Designing an antibody against a YibL family protein

The target is a YibL family ribosome-associated protein from Enterobacterales: MKEKAEIKRLSDKLDALRRKEAGLLLQEIDSVTTHALDENRAEQEKLSAEIERLRAVQASHFSTKAQQLLKMPFSREITKKEQADMGSLKKAVRGIEVVHPMTALGREMGLKVVTGYAKKEF

The starting antibody Fv, with its heavy chain (HC) and light chain (LC) each numbered sequentially: VH: EVQLLESGGGLVQPGGSLRLSCAASGFTFSDIAMSWVRQAPGKGLEWVSSIISGSDSTYYADSVKGRFTISRDNSKNTLYLQMNSLRAEDTAVYYCARLYPGINSDPSASAVWGQGTTVTVSS VL: QAVLTQPASLSASPGASASLTCTLRAGLNVVFSPIYWYQQKPGSPPQYLLRYFTDSMKQQGSGVPSRFSGSKDASANAGILLISGLQSEDEADYYCMILDPRRAVFGGGTKLTVL

Structure prediction before any mutation:
Amino acid sequence: MKEKAEIKRLSDKLDALRRKEAGLLLQEIDSVTTHALDENRAEQEKLSAEIERLRAVQASHFSTKAQQLLKMPFSREITKKEQADMGSLKKAVRGIEVVHPMTALGREMGLKVVTGYAKKEF
Amino acid sequence: EVQLLESGGGLVQPGGSLRLSCAASGFTFSDIAMSWVRQAPGKGLEWVSSIISGSDSTYYADSVKGRFTISRDNSKNTLYLQMNSLRAEDTAVYYCARLYPGINSDPSASAVWGQGTTVTVSS
Amino acid sequence: QAVLTQPASLSASPGASASLTCTLRAGLNVVFSPIYWYQQKPGSPPQYLLRYFTDSMKQQGSGVPSRFSGSKDASANAGILLISGLQSEDEADYYCMILDPRRAVFGGGTKLTVL
């Protein structure tokens, strides 16, 4: 709960830094913009490392099943069309385990969007 | 109006060296980013190196770092690529380029590519 | 795992549209990446077509027809080059490129055939 809020705060800050980087990349690259890009990338790396640390702490609180699902090799975002019609998603992923925000597992994991995670146990 | 012309390519044995030159005309050369991009026969484009202002702001692909040195002489409007310890996989056409215009670029200073100079590294 | 993935080839008829994709690998997010597009015809150097970041922050190359346009499909993590009203001279190789942040990275290219 505490980790979730801080992860969101740092993620929003990281997104702002990435948008600033894109703006700098659209300018002529000179000594001034190069310095700004270096400072921006250093702060991004610092935030990314802290987010990863907090996600590891958050993951240690997940159930064994949730931790296993986070390691699955298959993952894709659920489309806006699928979000509007979960019946279509269920049909499309028959035989694959799907996680989304409305499931108990999705709430435990704090999913921000409808996301499908799937593993075929062989 | 805007032109880039590469020279200095040729046939060289592995371990050899070449220096490529790129003469720029039709635009203000100083303090803009310039790049070398290569294309092996039948292959796609591979970025090699970029420079923005002198040796302090140079960038290299991992495949050439430590062997190639990009430099420029603004008084001569010329970009250089010193290539040392050449390998067979360095065989390519080498293009001099301004890869992209800045957000407020004059159309005459837009992205432009040279015609390329061929480097062949073969025993 | 390539940083940028483009389909090797694509065919379309004169007058139709072609949609060329440039997919970023996991760990990169197309939403934050300006995407640059280049055209290369046989025996010629590449030519800059356009840059697309957002609809409000895009740039058409000098002399590039408006039937060339850029967009993104965030759900596929991909940049898109749309060529409408295909003409025979559009038959070429097409490359995407991103900056990370001062290293340029090219896709493998798509050969577009107009039949």

All structures and binding effects described here come from computation, and none has been measured.

What happens if HC A33D in CDR-H1 is combined with LC F32W in CDR-L1? Predicted affinity decreases sharply, and the starting design remains the current lead. HC A33 grazes target E28 and I29, while LC F32 lies against target D15, R18 and R19. The variant cannot be placed reliably on the target. Aspartate may be repelled by target E28, or tryptophan may be too bulky, but this step cannot separate the two.

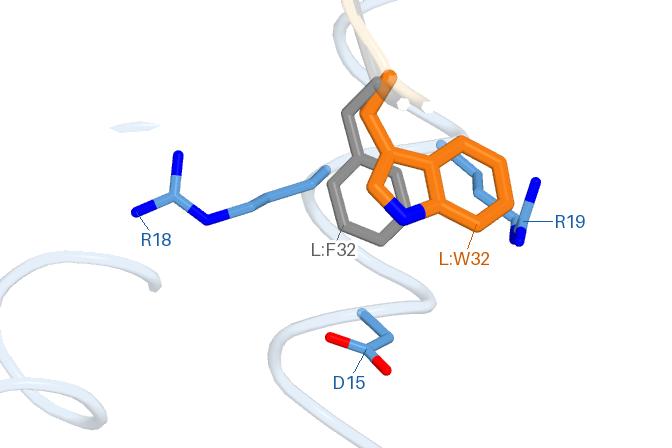
LC F32W laid onto the earlier pose, with the old side chain gray, the new one orange, and target D15, R18 and R19 blue. Dashes in these pictures mark polar contacts in a single prediction; the description keeps to bonds found in a majority of the models.

How does the design fare with LC P34V in CDR-L1 and LC F53I in CDR-L2? It is expected to be a much weaker binder, so neither change is kept. Both original residues rest on target A22 and L26, a hydrophobic patch on a helix, and the variant has no dependable pose. Since the replacements are hydrophobic too, shape probably matters at one or both positions.

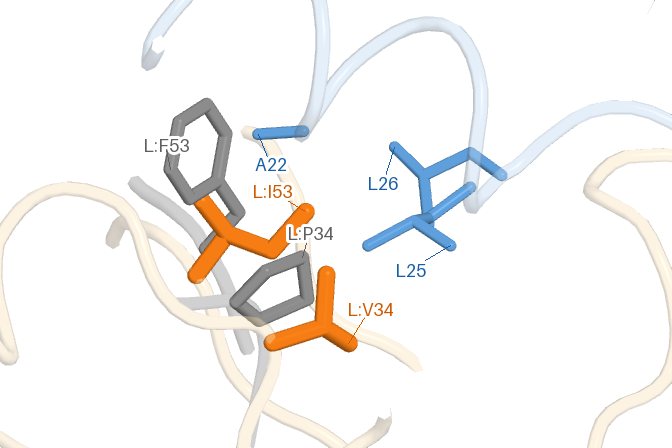
LC P34V and LC F53I beside target A22, L25 and L26.

What about LC F53Y alone? This change is predicted to improve binding, and the variant becomes the current lead. Tyrosine keeps a flat aromatic ring against target A22 and L26, just as phenylalanine does. It adds a hydroxyl group, but the unchanged contacts do not explain the gain.

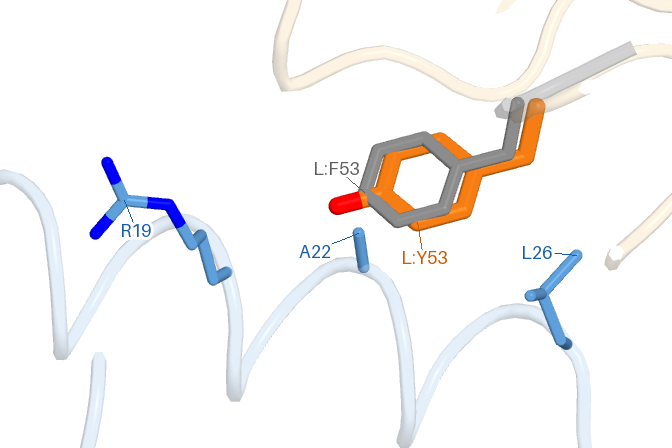
LC F53Y with target R19, A22 and L26.

Does HC I103L, in CDR-H3, make a difference? Predicted affinity stays about the same, and the current lead keeps isoleucine. Either residue leans on target L26 and forms a hydrogen bond with it, backbone to backbone. The two isomers appear to do the same job despite their different branching.

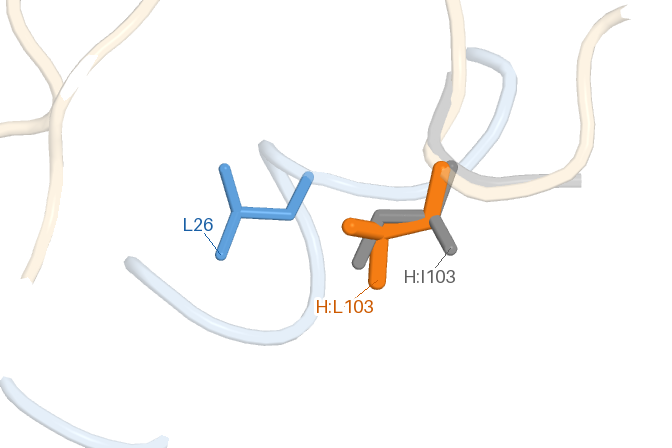
HC I103L at target L26, with the old binder laid onto the new pose.

What follows from LC G27Y in CDR-L1 together with LC R102T in CDR-L3? The modelled interface deteriorates greatly, and both changes are dropped. LC position 27 makes no consistent contact before or after, and LC position 102 only brushes target T34 in either design. Elsewhere, LC P34 loses touch with target A22. Replacing a flexible glycine may disturb CDR-L1, though the direct contacts leave so large a decline unexplained.

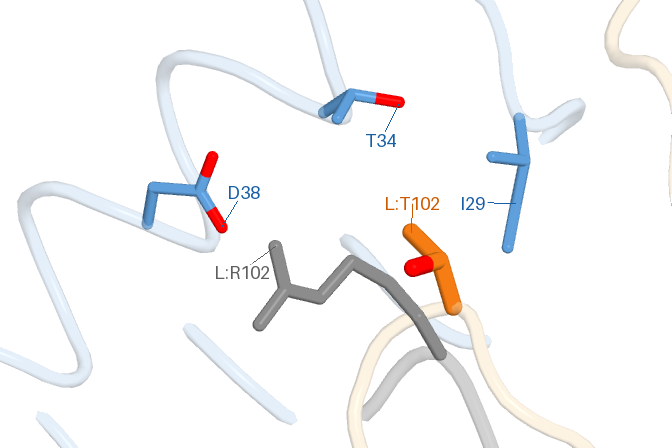
LC R102T near target I29, T34 and D38.

And if HC I103R is paired with LC Y53F? The pair is predicted to impair binding, so the current lead stands. Arginine lies against target Q27, giving up isoleucine's packing and backbone hydrogen bond with target L26, and the HC G102 backbone loses its bond to target E28. LC F53 still meets target A22 and L26, but it reverses an earlier gain, so arginine cannot be assigned all the blame.

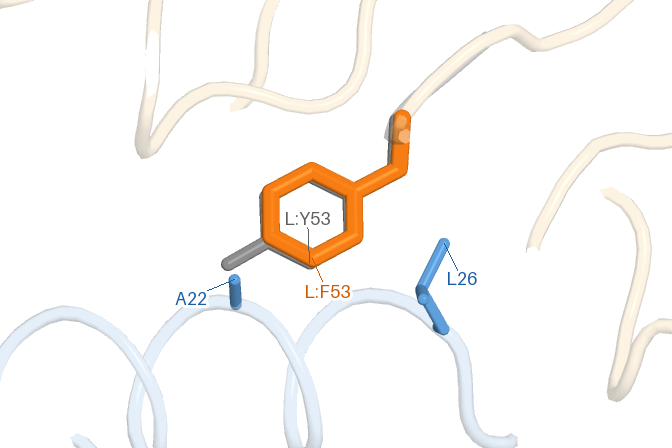
LC Y53F at target A22 and L26, with the old binder laid onto the new pose.

How do HC Y100R and LC P101D, one in each CDR3, affect the design? Predicted affinity decreases, and neither is retained. Arginine trades tyrosine's contact with target I29 for hydrogen bonds to the backbone of target L25 and Q27. Aspartate stays against target R41, as proline does, and adds a salt bridge. However, HC I103 lets go of target L26, and HC G102 loses its bond to target E28. The new polar contacts seem not to repay the disturbance of CDR-H3.

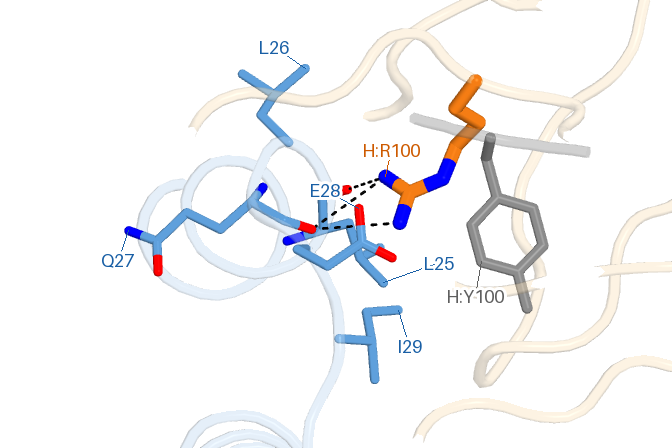
HC Y100R alongside target L25, L26, Q27, E28 and I29.

What comes of HC S105M in CDR-H3 plus LC Y53E? This step is predicted to diminish binding severely and is discarded. In the current lead, HC S105 hydrogen-bonds to target E28 and LC Y53 covers target A22 and L26. The variant yields no trustworthy pose. Plausibly, methionine cannot replace the serine hydroxyl, and glutamate brings a charge to a nonpolar patch, but either could be responsible.

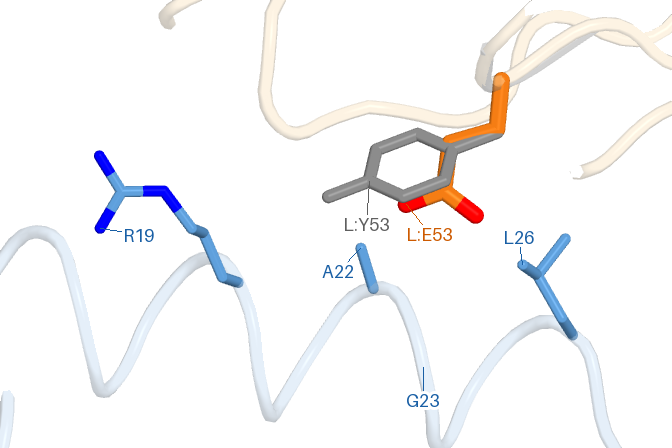
LC Y53E laid onto the earlier pose, near target R19, A22, G23 and L26.

Where do HC I103F and LC F32I take the design? It is expected to be a far weaker binder, leaving the current lead in place. Its position on the target is too uncertain to read new contacts. A larger ring at HC position 103 might crowd target L26, while isoleucine at LC position 32 lacks the flat face that lies along target D15, R18 and R19.

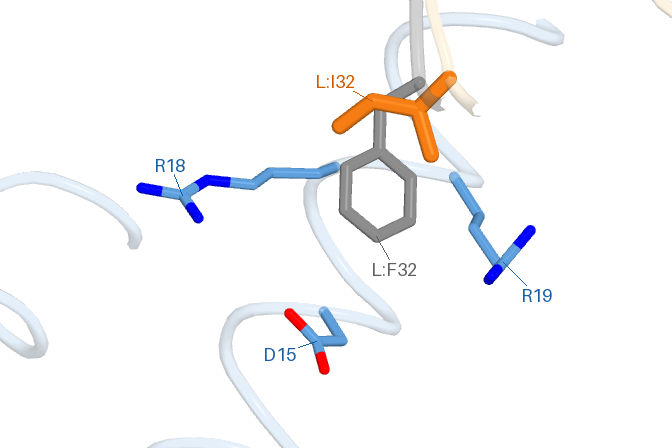
LC F32I with target D15, R18 and R19.

What if the changes are LC F32K and LC R102N? Predicted affinity decreases steeply, and both are set aside. Again, no reliable pose emerges. LC R102 only skims target T34 in the current lead, whereas LC F32 is well engaged, and lysine there would put a positive charge near target R18 and R19. Each replacement of LC F32 has fared badly, though always alongside another change.

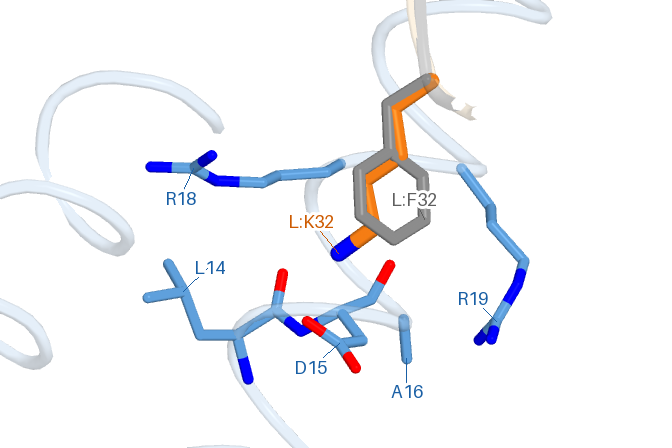
LC F32K laid onto the earlier pose, among target residues including D15, R18 and R19.

How does the design respond to HC I32R in CDR-H1 and HC I52S in CDR-H2? The modelled interface deteriorates, so the current lead is unchanged. Arginine turns a faint contact with target E28 into a salt bridge, the HC A33 backbone gains a bond to that residue, and serine keeps isoleucine's contact with target I29. Meanwhile, backbone bonds from HC G102 to target E28 and from HC I103 to target L26 disappear, and LC Y53 loses target L26. Those losses may outweigh the gains.

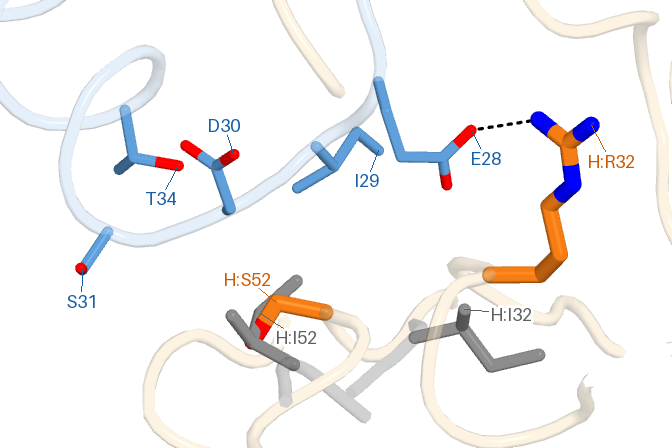
HC I52S and HC I32R with target E28, I29, D30, S31 and T34.

What is the effect of HC S53H in CDR-H2 with LC L99V in CDR-L3? Together they are predicted to impair binding and are not carried forward. Serine hydrogen-bonds to the backbone of target I29, whereas histidine rests on target S31. Valine, like leucine, touches target L25. The pose shifts, bringing LC P34 against target L25 and LC P101 against target L37. The altered side-chain sizes may fit less well, but the contacts offer no clear cause.

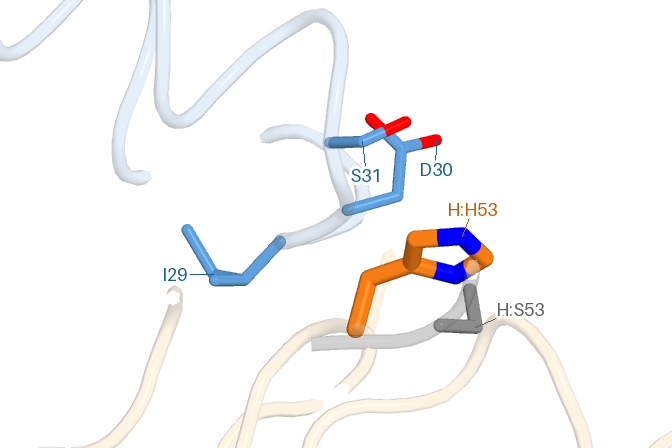
HC S53H beside target I29, D30 and S31.

What do HC Y100T and LC R102K do together? They are predicted to boost binding, and both enter the current lead. Where arginine only grazes target T34, lysine settles against it and forms a salt bridge with target D38, a pairing that LC R102 makes in the starting design. Threonine gives up tyrosine's contact with target I29 and finds no lasting partner. The HC G102 bond to target E28 and the packing of HC I103 against target L26 also go, so neither seems essential. The salt bridge is a plausible source of the gain, but neither change is tested alone.

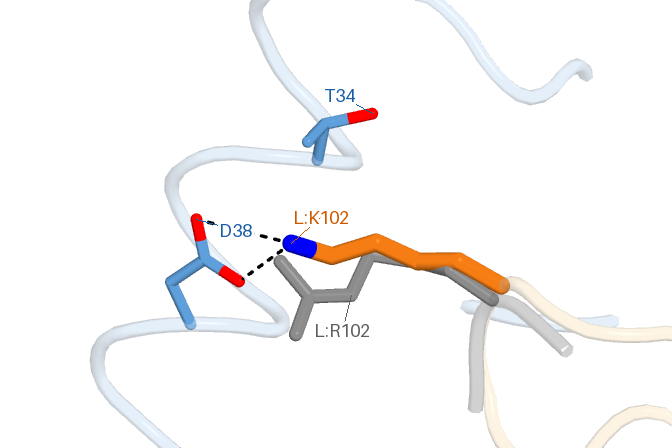
LC R102K with target T34 and D38.

How do HC A33T in CDR-H1 and HC S57K in CDR-H2 play out? Predicted affinity increases, and the current lead takes both. Alanine only brushes target I29, while threonine hydrogen-bonds to its backbone. Serine has no regular partner, while the longer, positive lysine forms a salt bridge with target D38. HC I52 and HC S53 lose their interactions with target I29, but HC S53 gains a backbone hydrogen bond with target S31, HC I103 gains one to target E28, and LC P34 reaches target L25. Either change, or the rearrangement around them, could account for the benefit.

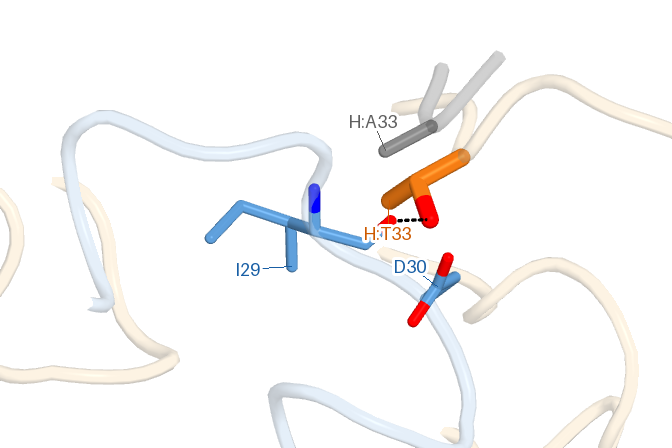
HC A33T next to target I29 and D30.

The best design overall carries HC A33T, S57K and Y100T with LC F53Y and R102K. It is expected to be a much stronger binder than the start, although confidence in its modelled interface is moderate. Its sequence is: VH: EVQLLESGGGLVQPGGSLRLSCAASGFTFSDITMSWVRQAPGKGLEWVSSIISGSDKTYYADSVKGRFTISRDNSKNTLYLQMNSLRAEDTAVYYCARLTPGINSDPSASAVWGQGTTVTVSS VL: QAVLTQPASLSASPGASASLTCTLRAGLNVVFSPIYWYQQKPGSPPQYLLRYYTDSMKQQGSGVPSRFSGSKDASANAGILLISGLQSEDEADYYCMILDPKRAVFGGGTKLTVL

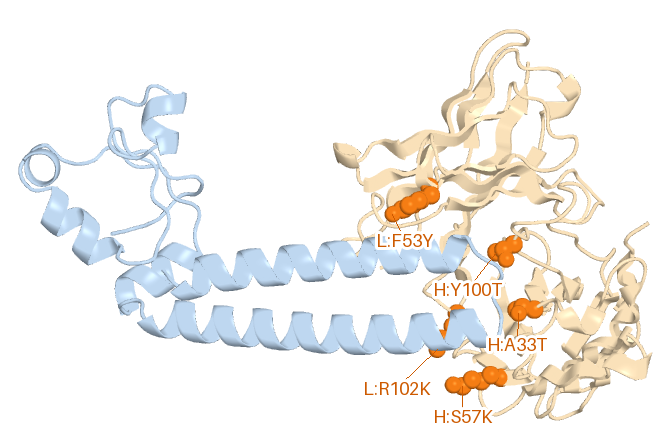
The final complex, with the target pale blue, the binder pale orange, and side chains that differ from the start as orange spheres.

Against this target, the predictions favor hydrophobic cover for target A22, L25 and L26, supplied by LC P34, Y53, M57 and L99. Tyrosine over phenylalanine at LC position 53 is the only gain traced to a single change. They also favor keeping LC F32 against target D15, R18 and R19. Around these contacts, the best model matches charges: HC R98 with target E28, LC D100 with target R41, and both HC K57 and LC K102 with target D38. Small polar residues at HC positions 33 and 53 suit the target backbone from I29 to S31, and HC position 103 accepts isoleucine or leucine.

The warnings are less certain because they come from paired changes. The predictions disfavor replacing LC F32, removing the aromatic ring at LC position 53, and placing an acid at HC position 33 near target E28. They also suggest avoiding a new salt bridge when it costs several existing contacts around target L26 and E28.